Substitutions in a minibinder against pyridoxamine 5'-phosphate oxidase

The target is pyridoxamine 5'-phosphate oxidase: MKRTGPWSASETAAYLRETTVPVRLACRTPDDHPWMLSLWYEWTENGDGTPELRCATGADADVIRYLRGDPEVAFEVSENDPPYRGVRGRGTATIEPDDSKTLLRSLLERYLGGTDNELGKKLLSADREEVRIRVTPERLHTWDFTERMRDVGERDETATSEKD

The starting minibinder, which is the first reference: MIRFNDRELVQVYTEFLKESPDDPTPEGFERWLIRRYGLSPAEAVRIQQKAPATLDRLFNMFNGGR

Structure prediction before any mutation:
Amino acid sequence: MKRTGPWSASETAAYLRETTVPVRLACRTPDDHPWMLSLWYEWTENGDGTPELRCATGADADVIRYLRGDPEVAFEVSENDPPYRGVRGRGTATIEPDDSKTLLRSLLERYLGGTDNELGKKLLSADREEVRIRVTPERLHTWDFTERMRDVGERDETATSEKD
Amino acid sequence: MIRFNDRELVQVYTEFLKESPDDPTPEGFERWLIRRYGLSPAEAVRIQQKAPATLDRLFNMFNGGR
């Protein structure tokens, strides 16, 4: 995997584990047009230390049909507020069952703090089949404008703390 | 003005349903919000109207935007 931008692998993983901004996932439709959607995600490392981006969705979702036809994806996790920072990348998606909905449950915990709610009731219904989208990253790029935005913010707050 | 992010709104609505099993109506939620958080009626209406759209949006996220 190729990495560019200011963050180390551990800094990138820390950001992706801490932020709850949904991933924006780009894929291709069967007639070869771009498509994009937002998904809740989990960033994990498998047994050999290789990172993966994991999402859960219903087995009937259009994105699953699209990814089975063309597994190439791009993705981004980023914030729309200062300081502007984030991760974008590309990789290959694999579709697999979410046995016992374990990934779905983990995502509900991560984004909502639990499964005992109206969304959990709907998604954990036995009638609904859940699958995983497992993305193996091939390239990552990070950006972090904290240093640049700190200077701007400090000019706006100069009356408070920059005495000496 | 009180603002709930998506997570907070789901948690608040879940709490309402647990505390008001016999009155799970939009008007019941508004009254409960007023009592629970000291909201104005207008704030309670705004939050109540936002809750169904938020749940639908979150559900559609897990359905691949279906």

Every structure and outcome here reflects a computed view of the interface, not a laboratory measurement.

Q: Binder Asp6 in helix 1 has no stable contact with the target, while Phe59 in helix 3 rests against target Leu119, Lys122 and Leu123. Could you assess whether D6E/F59Y makes this a better or a worse binder?

A: A better binder, by prediction, and it becomes the reference. Glu6 forms no lasting contact, Tyr59 keeps the same partners, and binder Leu55 now meets target Leu119. A ring with a hydroxyl may suit this partly polar patch, but this candidate cannot separate the two substitutions.

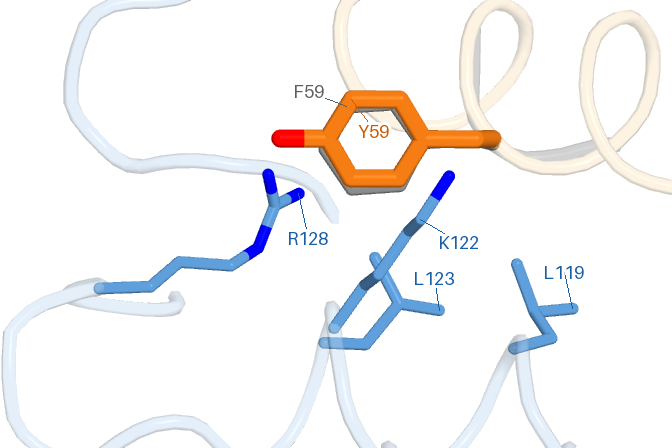
F59Y, with the old side chain in gray, the new one in orange, and target Leu119, Lys122, Leu123 and Arg128 in blue. Throughout, dashed lines are the polar contacts of just the one model drawn; some don't hold up in repeat predictions, and the text doesn't count them.

Q: Binder Asn60, in helix 3, makes no consistent target contact. Is predicted binding diminished in the N60D candidate?

A: No, it is about the same, and the reference stays. Asp60 is equally uninvolved, which probably explains why the added charge matters little.

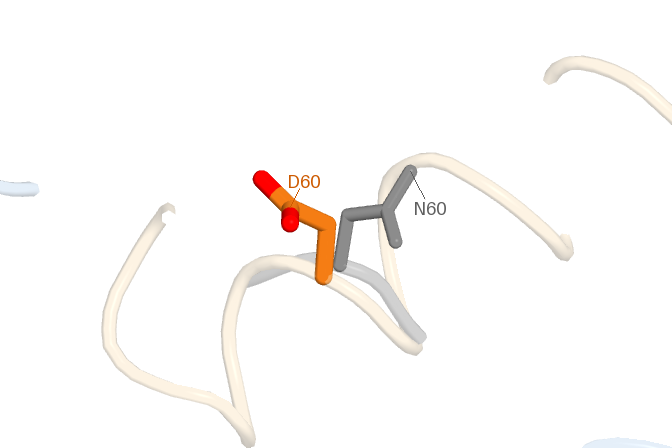
N60D, with no target residue near enough to be drawn.

Q: Binder Lys18 in helix 1 forms a salt bridge with target Asp116, and binder Asp56 in helix 3 only grazes target Lys122. How does K18R/D56P affect the computed favorability of binding?

A: It goes down sharply, and the candidate is dropped. It has no reliable placement on the target, so its contacts cannot be read. Proline lacks the backbone NH that a helix needs and may distort helix 3, though Arg18 could also contribute.

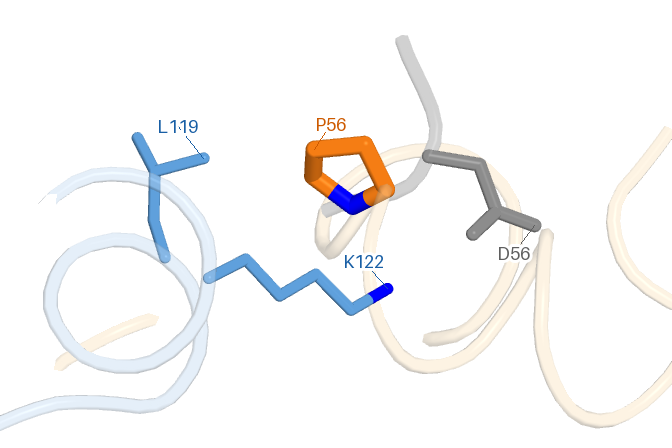
D56P laid onto the reference pose, beside target Leu119 and Lys122.

Q: Binder Gln11 in helix 1 hydrogen-bonds to the backbone of target Leu112. Binder Phe62 in helix 3 nestles among target Trp40, Ala56, Leu104 and Leu123, while its backbone bonds to Thr57, Gly58 and Arg128. Is Q11H/F62K a stronger or weaker binder than the reference?

A: Much weaker, as modelled, and neither substitution is kept. No convincing complex emerges. Burying a lysine's charge among nonpolar side chains is a plausible cause, but the effect of His11 cannot be separated from it.

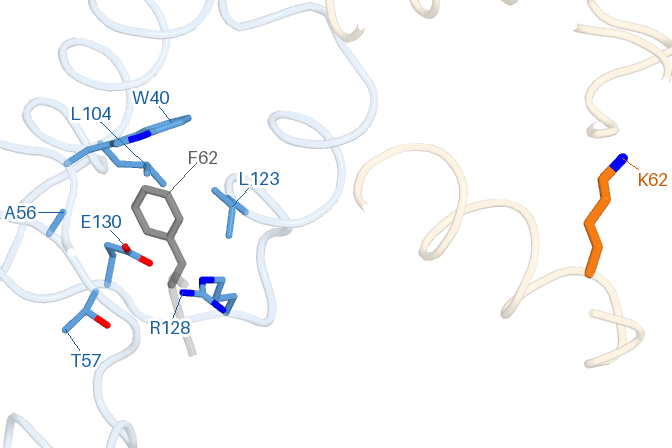
F62K overlaid on the reference pose, with target Trp40, Ala56, Thr57, Leu104, Leu123, Arg128 and Glu130.

Q: Binder Tyr59 lies against Leu119, Lys122 and Leu123 on a target helix. Would Y59S make the binder better?

A: Probably not; it looks far worse, so Tyr59 stays. The prediction finds no dependable bound arrangement. Serine keeps a hydroxyl but loses the ring, which suggests that this patch needs a large side chain to cover it.

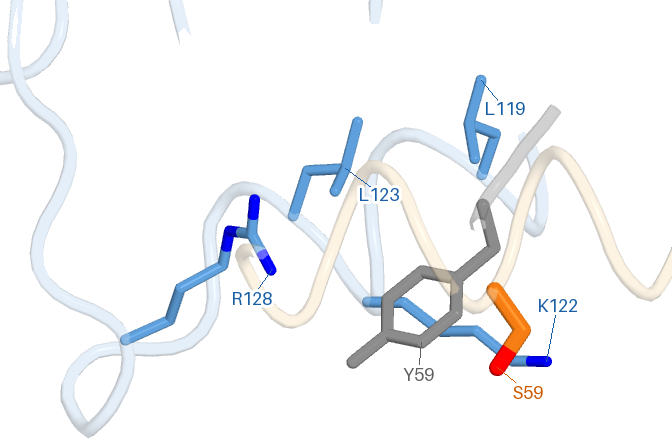
Y59S placed on the reference pose, near target Leu119, Lys122, Leu123 and Arg128.

Q: Binder Leu55 in helix 3 touches target Glu118 and Leu119. Can you judge whether L55F gives a better or a worse binder?

A: A worse binder is predicted, and Leu55 is retained. Phe55 touches the same residues, while binder Phe62 loses target Ala56 and gains Leu107. The bulkier ring may nudge helix 3 into a poorer fit.

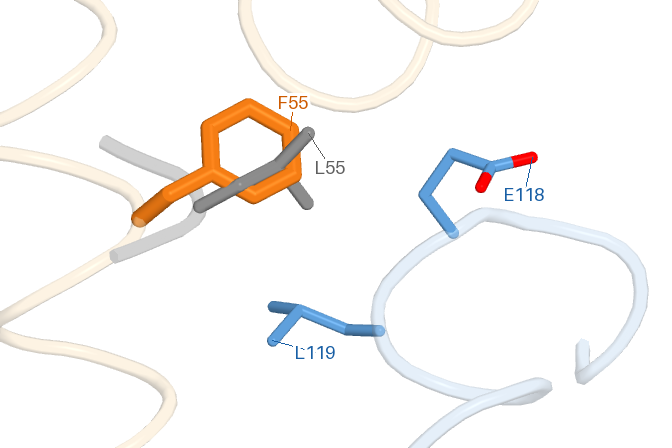
L55F beside target Glu118 and Leu119.

Q: Binder Phe62 occupies the pocket lined by target Trp40, Ala56, Leu104 and Leu123, with backbone bonds to Thr57, Gly58 and Arg128. Is modelled binding diminished in the F62Q candidate?

A: No; it is predicted to be greatly enhanced, and this candidate becomes the reference. Gln62 hydrogen-bonds to the backbones of target Trp40 and Ala56 and still lies against Trp40 and Leu123. Its backbone bonds to Thr57 and Arg128 persist, although the Gly58 bond and Leu104 contact are lost. Binder Met61 also reaches target Pro22. The pocket's lining looks hydrophobic, but it offers polar backbone groups too, and a neutral amide can probably satisfy them without the cost of burying a charge.

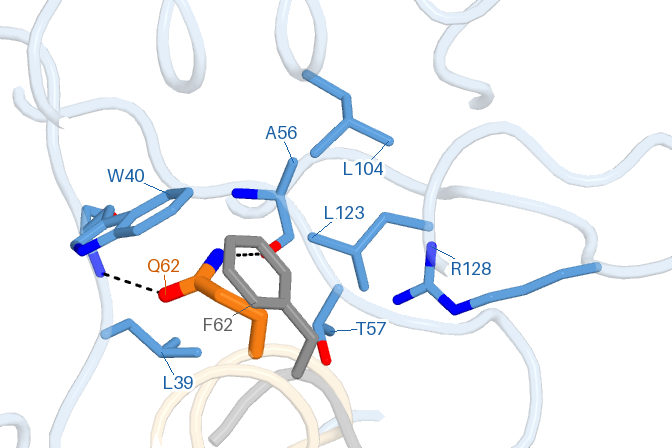
F62Q among target Leu39, Trp40, Ala56, Thr57, Leu104, Leu123 and Arg128.

Q: Binder Phe4, in the loop before helix 1, has no persistent target contact. How does F4L affect the predicted favorability of binding?

A: It is essentially unaffected, and the reference stands. Leu4 also finds no regular partner. Binder Gln11 loses its bond to the backbone of target Leu112, hinting that this bond contributes little.

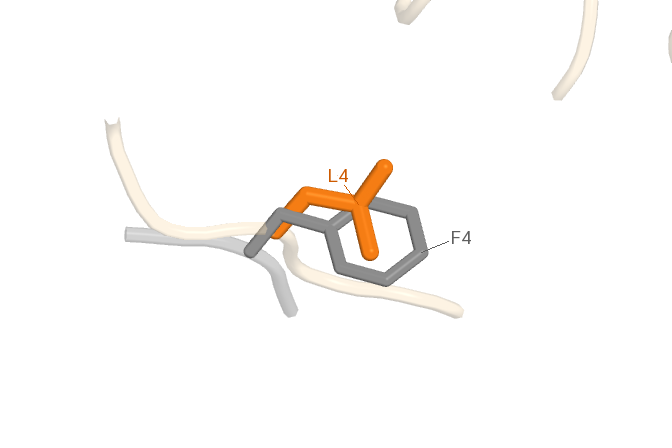
F4L, with no target residue within drawing distance.

Q: Binder Tyr59 contacts target Leu119, Lys122 and Leu123, and Y59F restores the starting residue. Is this candidate a stronger or weaker binder than the reference?

A: Far weaker in the prediction, so tyrosine is kept. The candidate has no trustworthy docked position. This substitution isolates the hydroxyl and indicates that it matters in the present sequence. The contacts do not explain the size of the loss, since Tyr59 shows no hydrogen bond to the target and Phe59 touches the same residues in the starting design.

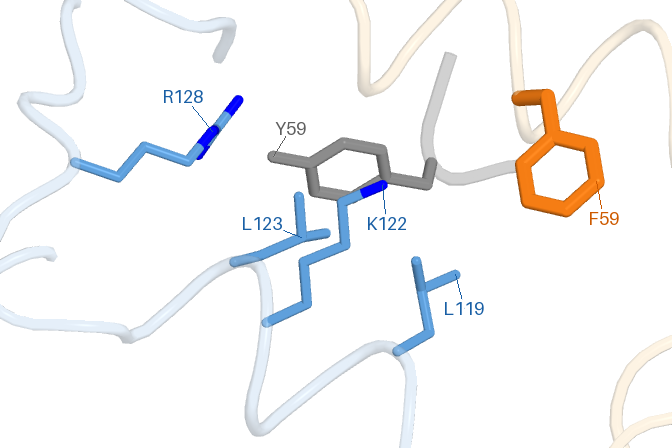
Y59F with target Leu119, Lys122, Leu123 and Arg128.

Q: Binder Leu58 in helix 3 sits against target Trp40 and Leu119. Would L58I improve the binder?

A: Probably not; it looks much worse and is discarded. The binder's position becomes uncertain. Isoleucine is the same size as leucine but branches nearer the backbone, so shape, or leucine's greater preference for helices, may matter here.

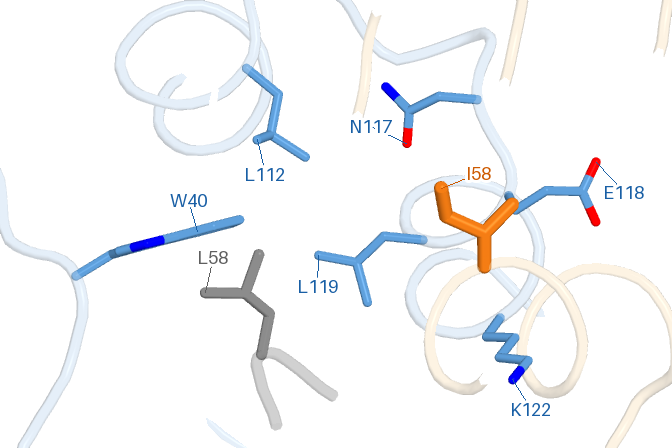
L58I superimposed on the reference pose, with target Trp40, Leu112, Asn117, Glu118, Leu119 and Lys122.

Q: L58D puts a carboxylate where binder Leu58 meets target Trp40 and Leu119. Would you expect a better or a worse binder?

A: A far worse one, as computed, and Leu58 remains. No credible binding mode is found. Aspartate likely gives up nonpolar contact and is costly to strip of water beside these side chains.

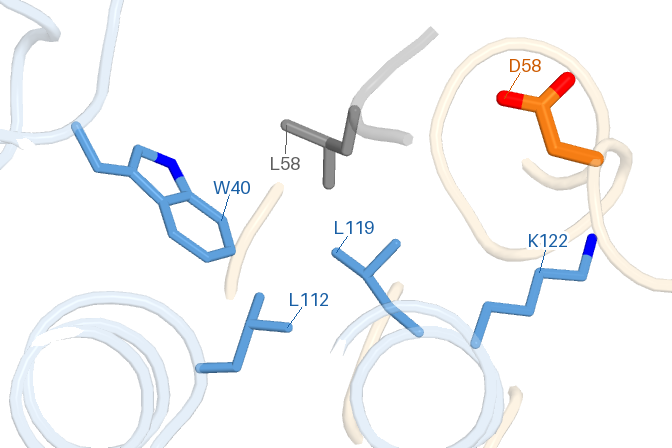
L58D laid onto the reference pose, near target Trp40, Leu112, Leu119 and Lys122.

Q: Binder Lys18 pairs with Asp116 in a target loop. Is predicted binding diminished in the K18F candidate?

A: Yes, severely, and the reference is unchanged. The candidate cannot be placed with any certainty. Phenylalanine cannot form the salt bridge, which may help hold helix 1 against the target.

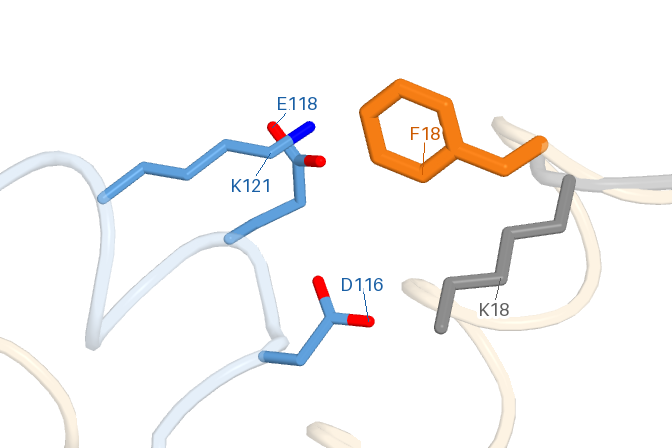
K18F overlaid on the reference pose, with target Asp116, Glu118 and Lys121.

Q: Binder Asn63, at the end of helix 3, hydrogen-bonds to target Arg128. What does N63D do to the modelled favorability of binding?

A: It stays about level, so Asn63 is kept. Asp63 forms a salt bridge with Arg128. The added attraction may be offset by the cost of drawing a charged group partly out of water.

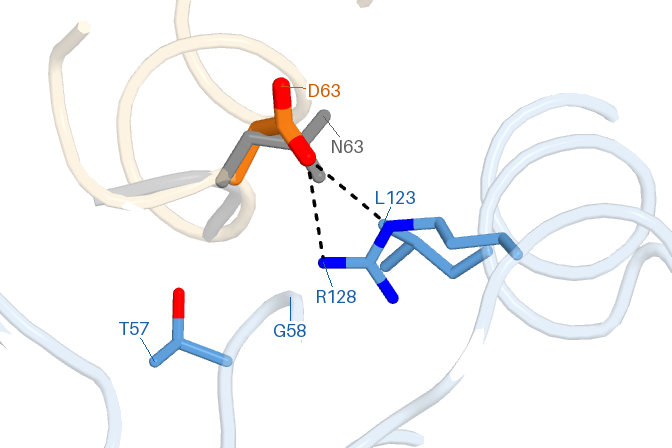
N63D near target Thr57, Gly58, Leu123 and Arg128.

Q: Binder Gly64, in the loop after helix 3, hydrogen-bonds through its backbone to target Thr57. Is G64L a stronger or weaker binder than the reference?

A: It is predicted to be much weaker and is set aside. No well-defined complex results. Glycine may allow a backbone turn or a close approach that leucine's side chain prevents.

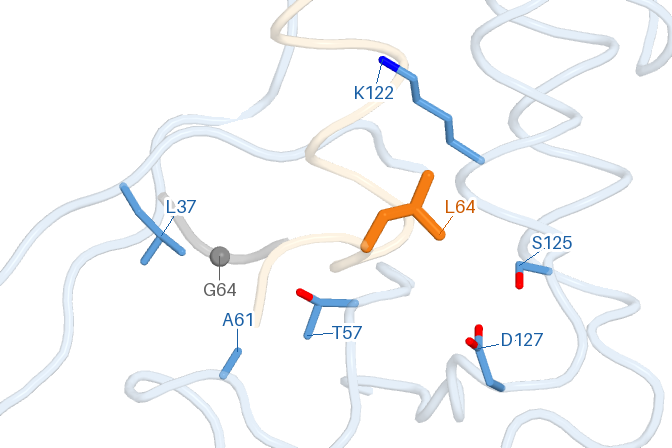
G64L placed on the reference pose, with target Leu37, Thr57, Ala61, Lys122, Ser125 and Asp127.

Q: Binder Arg7 in helix 1 leans on target Leu112. Would R7A make the binder better?

A: Probably, yes; the prediction improves, and this candidate becomes the reference. Ala7 still touches Leu112, and binder Thr14 gains a hydrogen bond to the backbone of target Glu118. A small, helix-favoring side chain may let helix 1 settle more snugly.

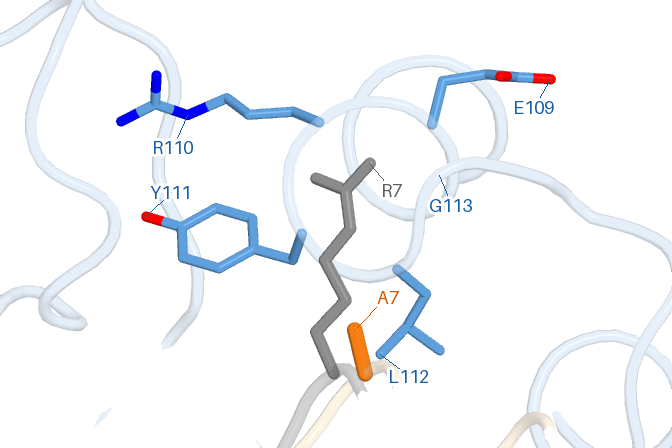
R7A beside target Glu109, Arg110, Tyr111, Leu112 and Gly113.

Q: Binder Thr14 in helix 1 touches target Asn117 and bonds to the Glu118 backbone, while binder Asn63 bonds to target Arg128. Could you assess whether T14K/N63H gives a better or a worse binder?

A: A far worse binder, by prediction, and it is not adopted. Its bound arrangement is unresolved. A long lysine may crowd the site where threonine fits, or histidine may disturb the link to Arg128; the loss cannot be assigned to either alone.

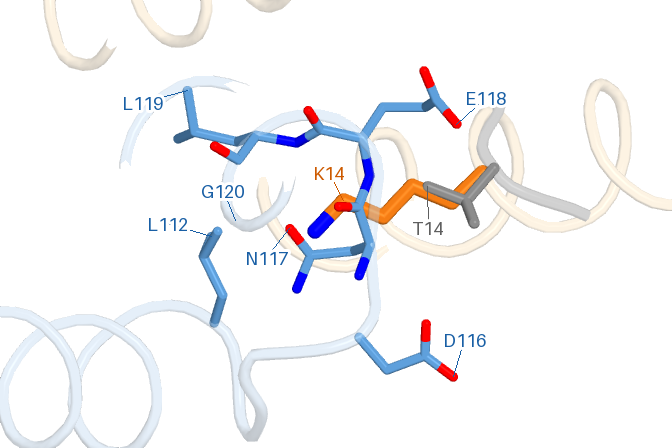
T14K superimposed on the reference pose, with target Leu112, Asp116, Asn117, Glu118, Leu119 and Gly120.

The best design overall carries D6E/R7A/F59Y/F62Q, has a confidently modelled interface, and is predicted to bind far better than the start: MIRFNEAELVQVYTEFLKESPDDPTPEGFERWLIRRYGLSPAEAVRIQQKAPATLDRLYNMQNGGR

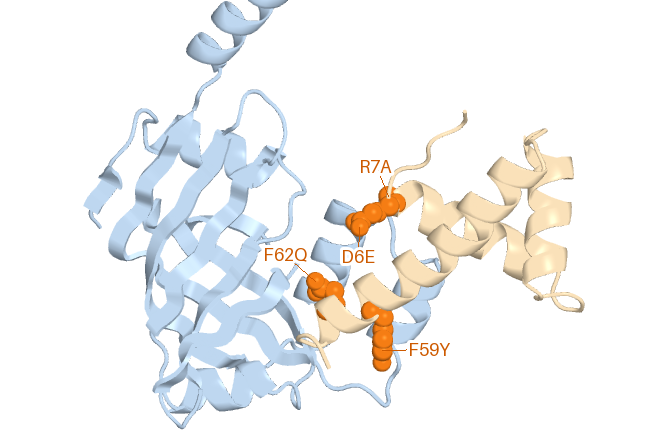
The whole final complex, with the target in pale blue, the binder in pale orange, and side chains that differ from the start as orange spheres.

The predictions favor a binder whose helix 3 combines closely fitted nonpolar contacts with hydrogen bonds to the target's backbone. They prefer leucine at binder positions 55 and 58 and tyrosine at 59, all gathered around target Leu119. At position 62 they favor glutamine, whose neutral amide reaches the backbones of target Trp40 and Ala56. Position 63 accepts asparagine or aspartate opposite target Arg128, and glycine is preferred at 64. Binder Met61 covers target Pro22, Ser38, Leu39 and Trp40, and binder Arg66 forms a salt bridge with target Asp62, though neither position is tested by substitution.

On helix 1, the predictions favor a small residue at 7 against target Leu112 and lysine at 18 opposite target Asp116, with binder Thr14 bonding to the target backbone between them. They argue against an aromatic ring at binder position 18 or 55, isoleucine or aspartate at 58, removing the ring or hydroxyl at 59, and bulk at 64. Proline at 56 and lysine at 14 or 62 also look worth avoiding, with less certainty because each appears only alongside another substitution.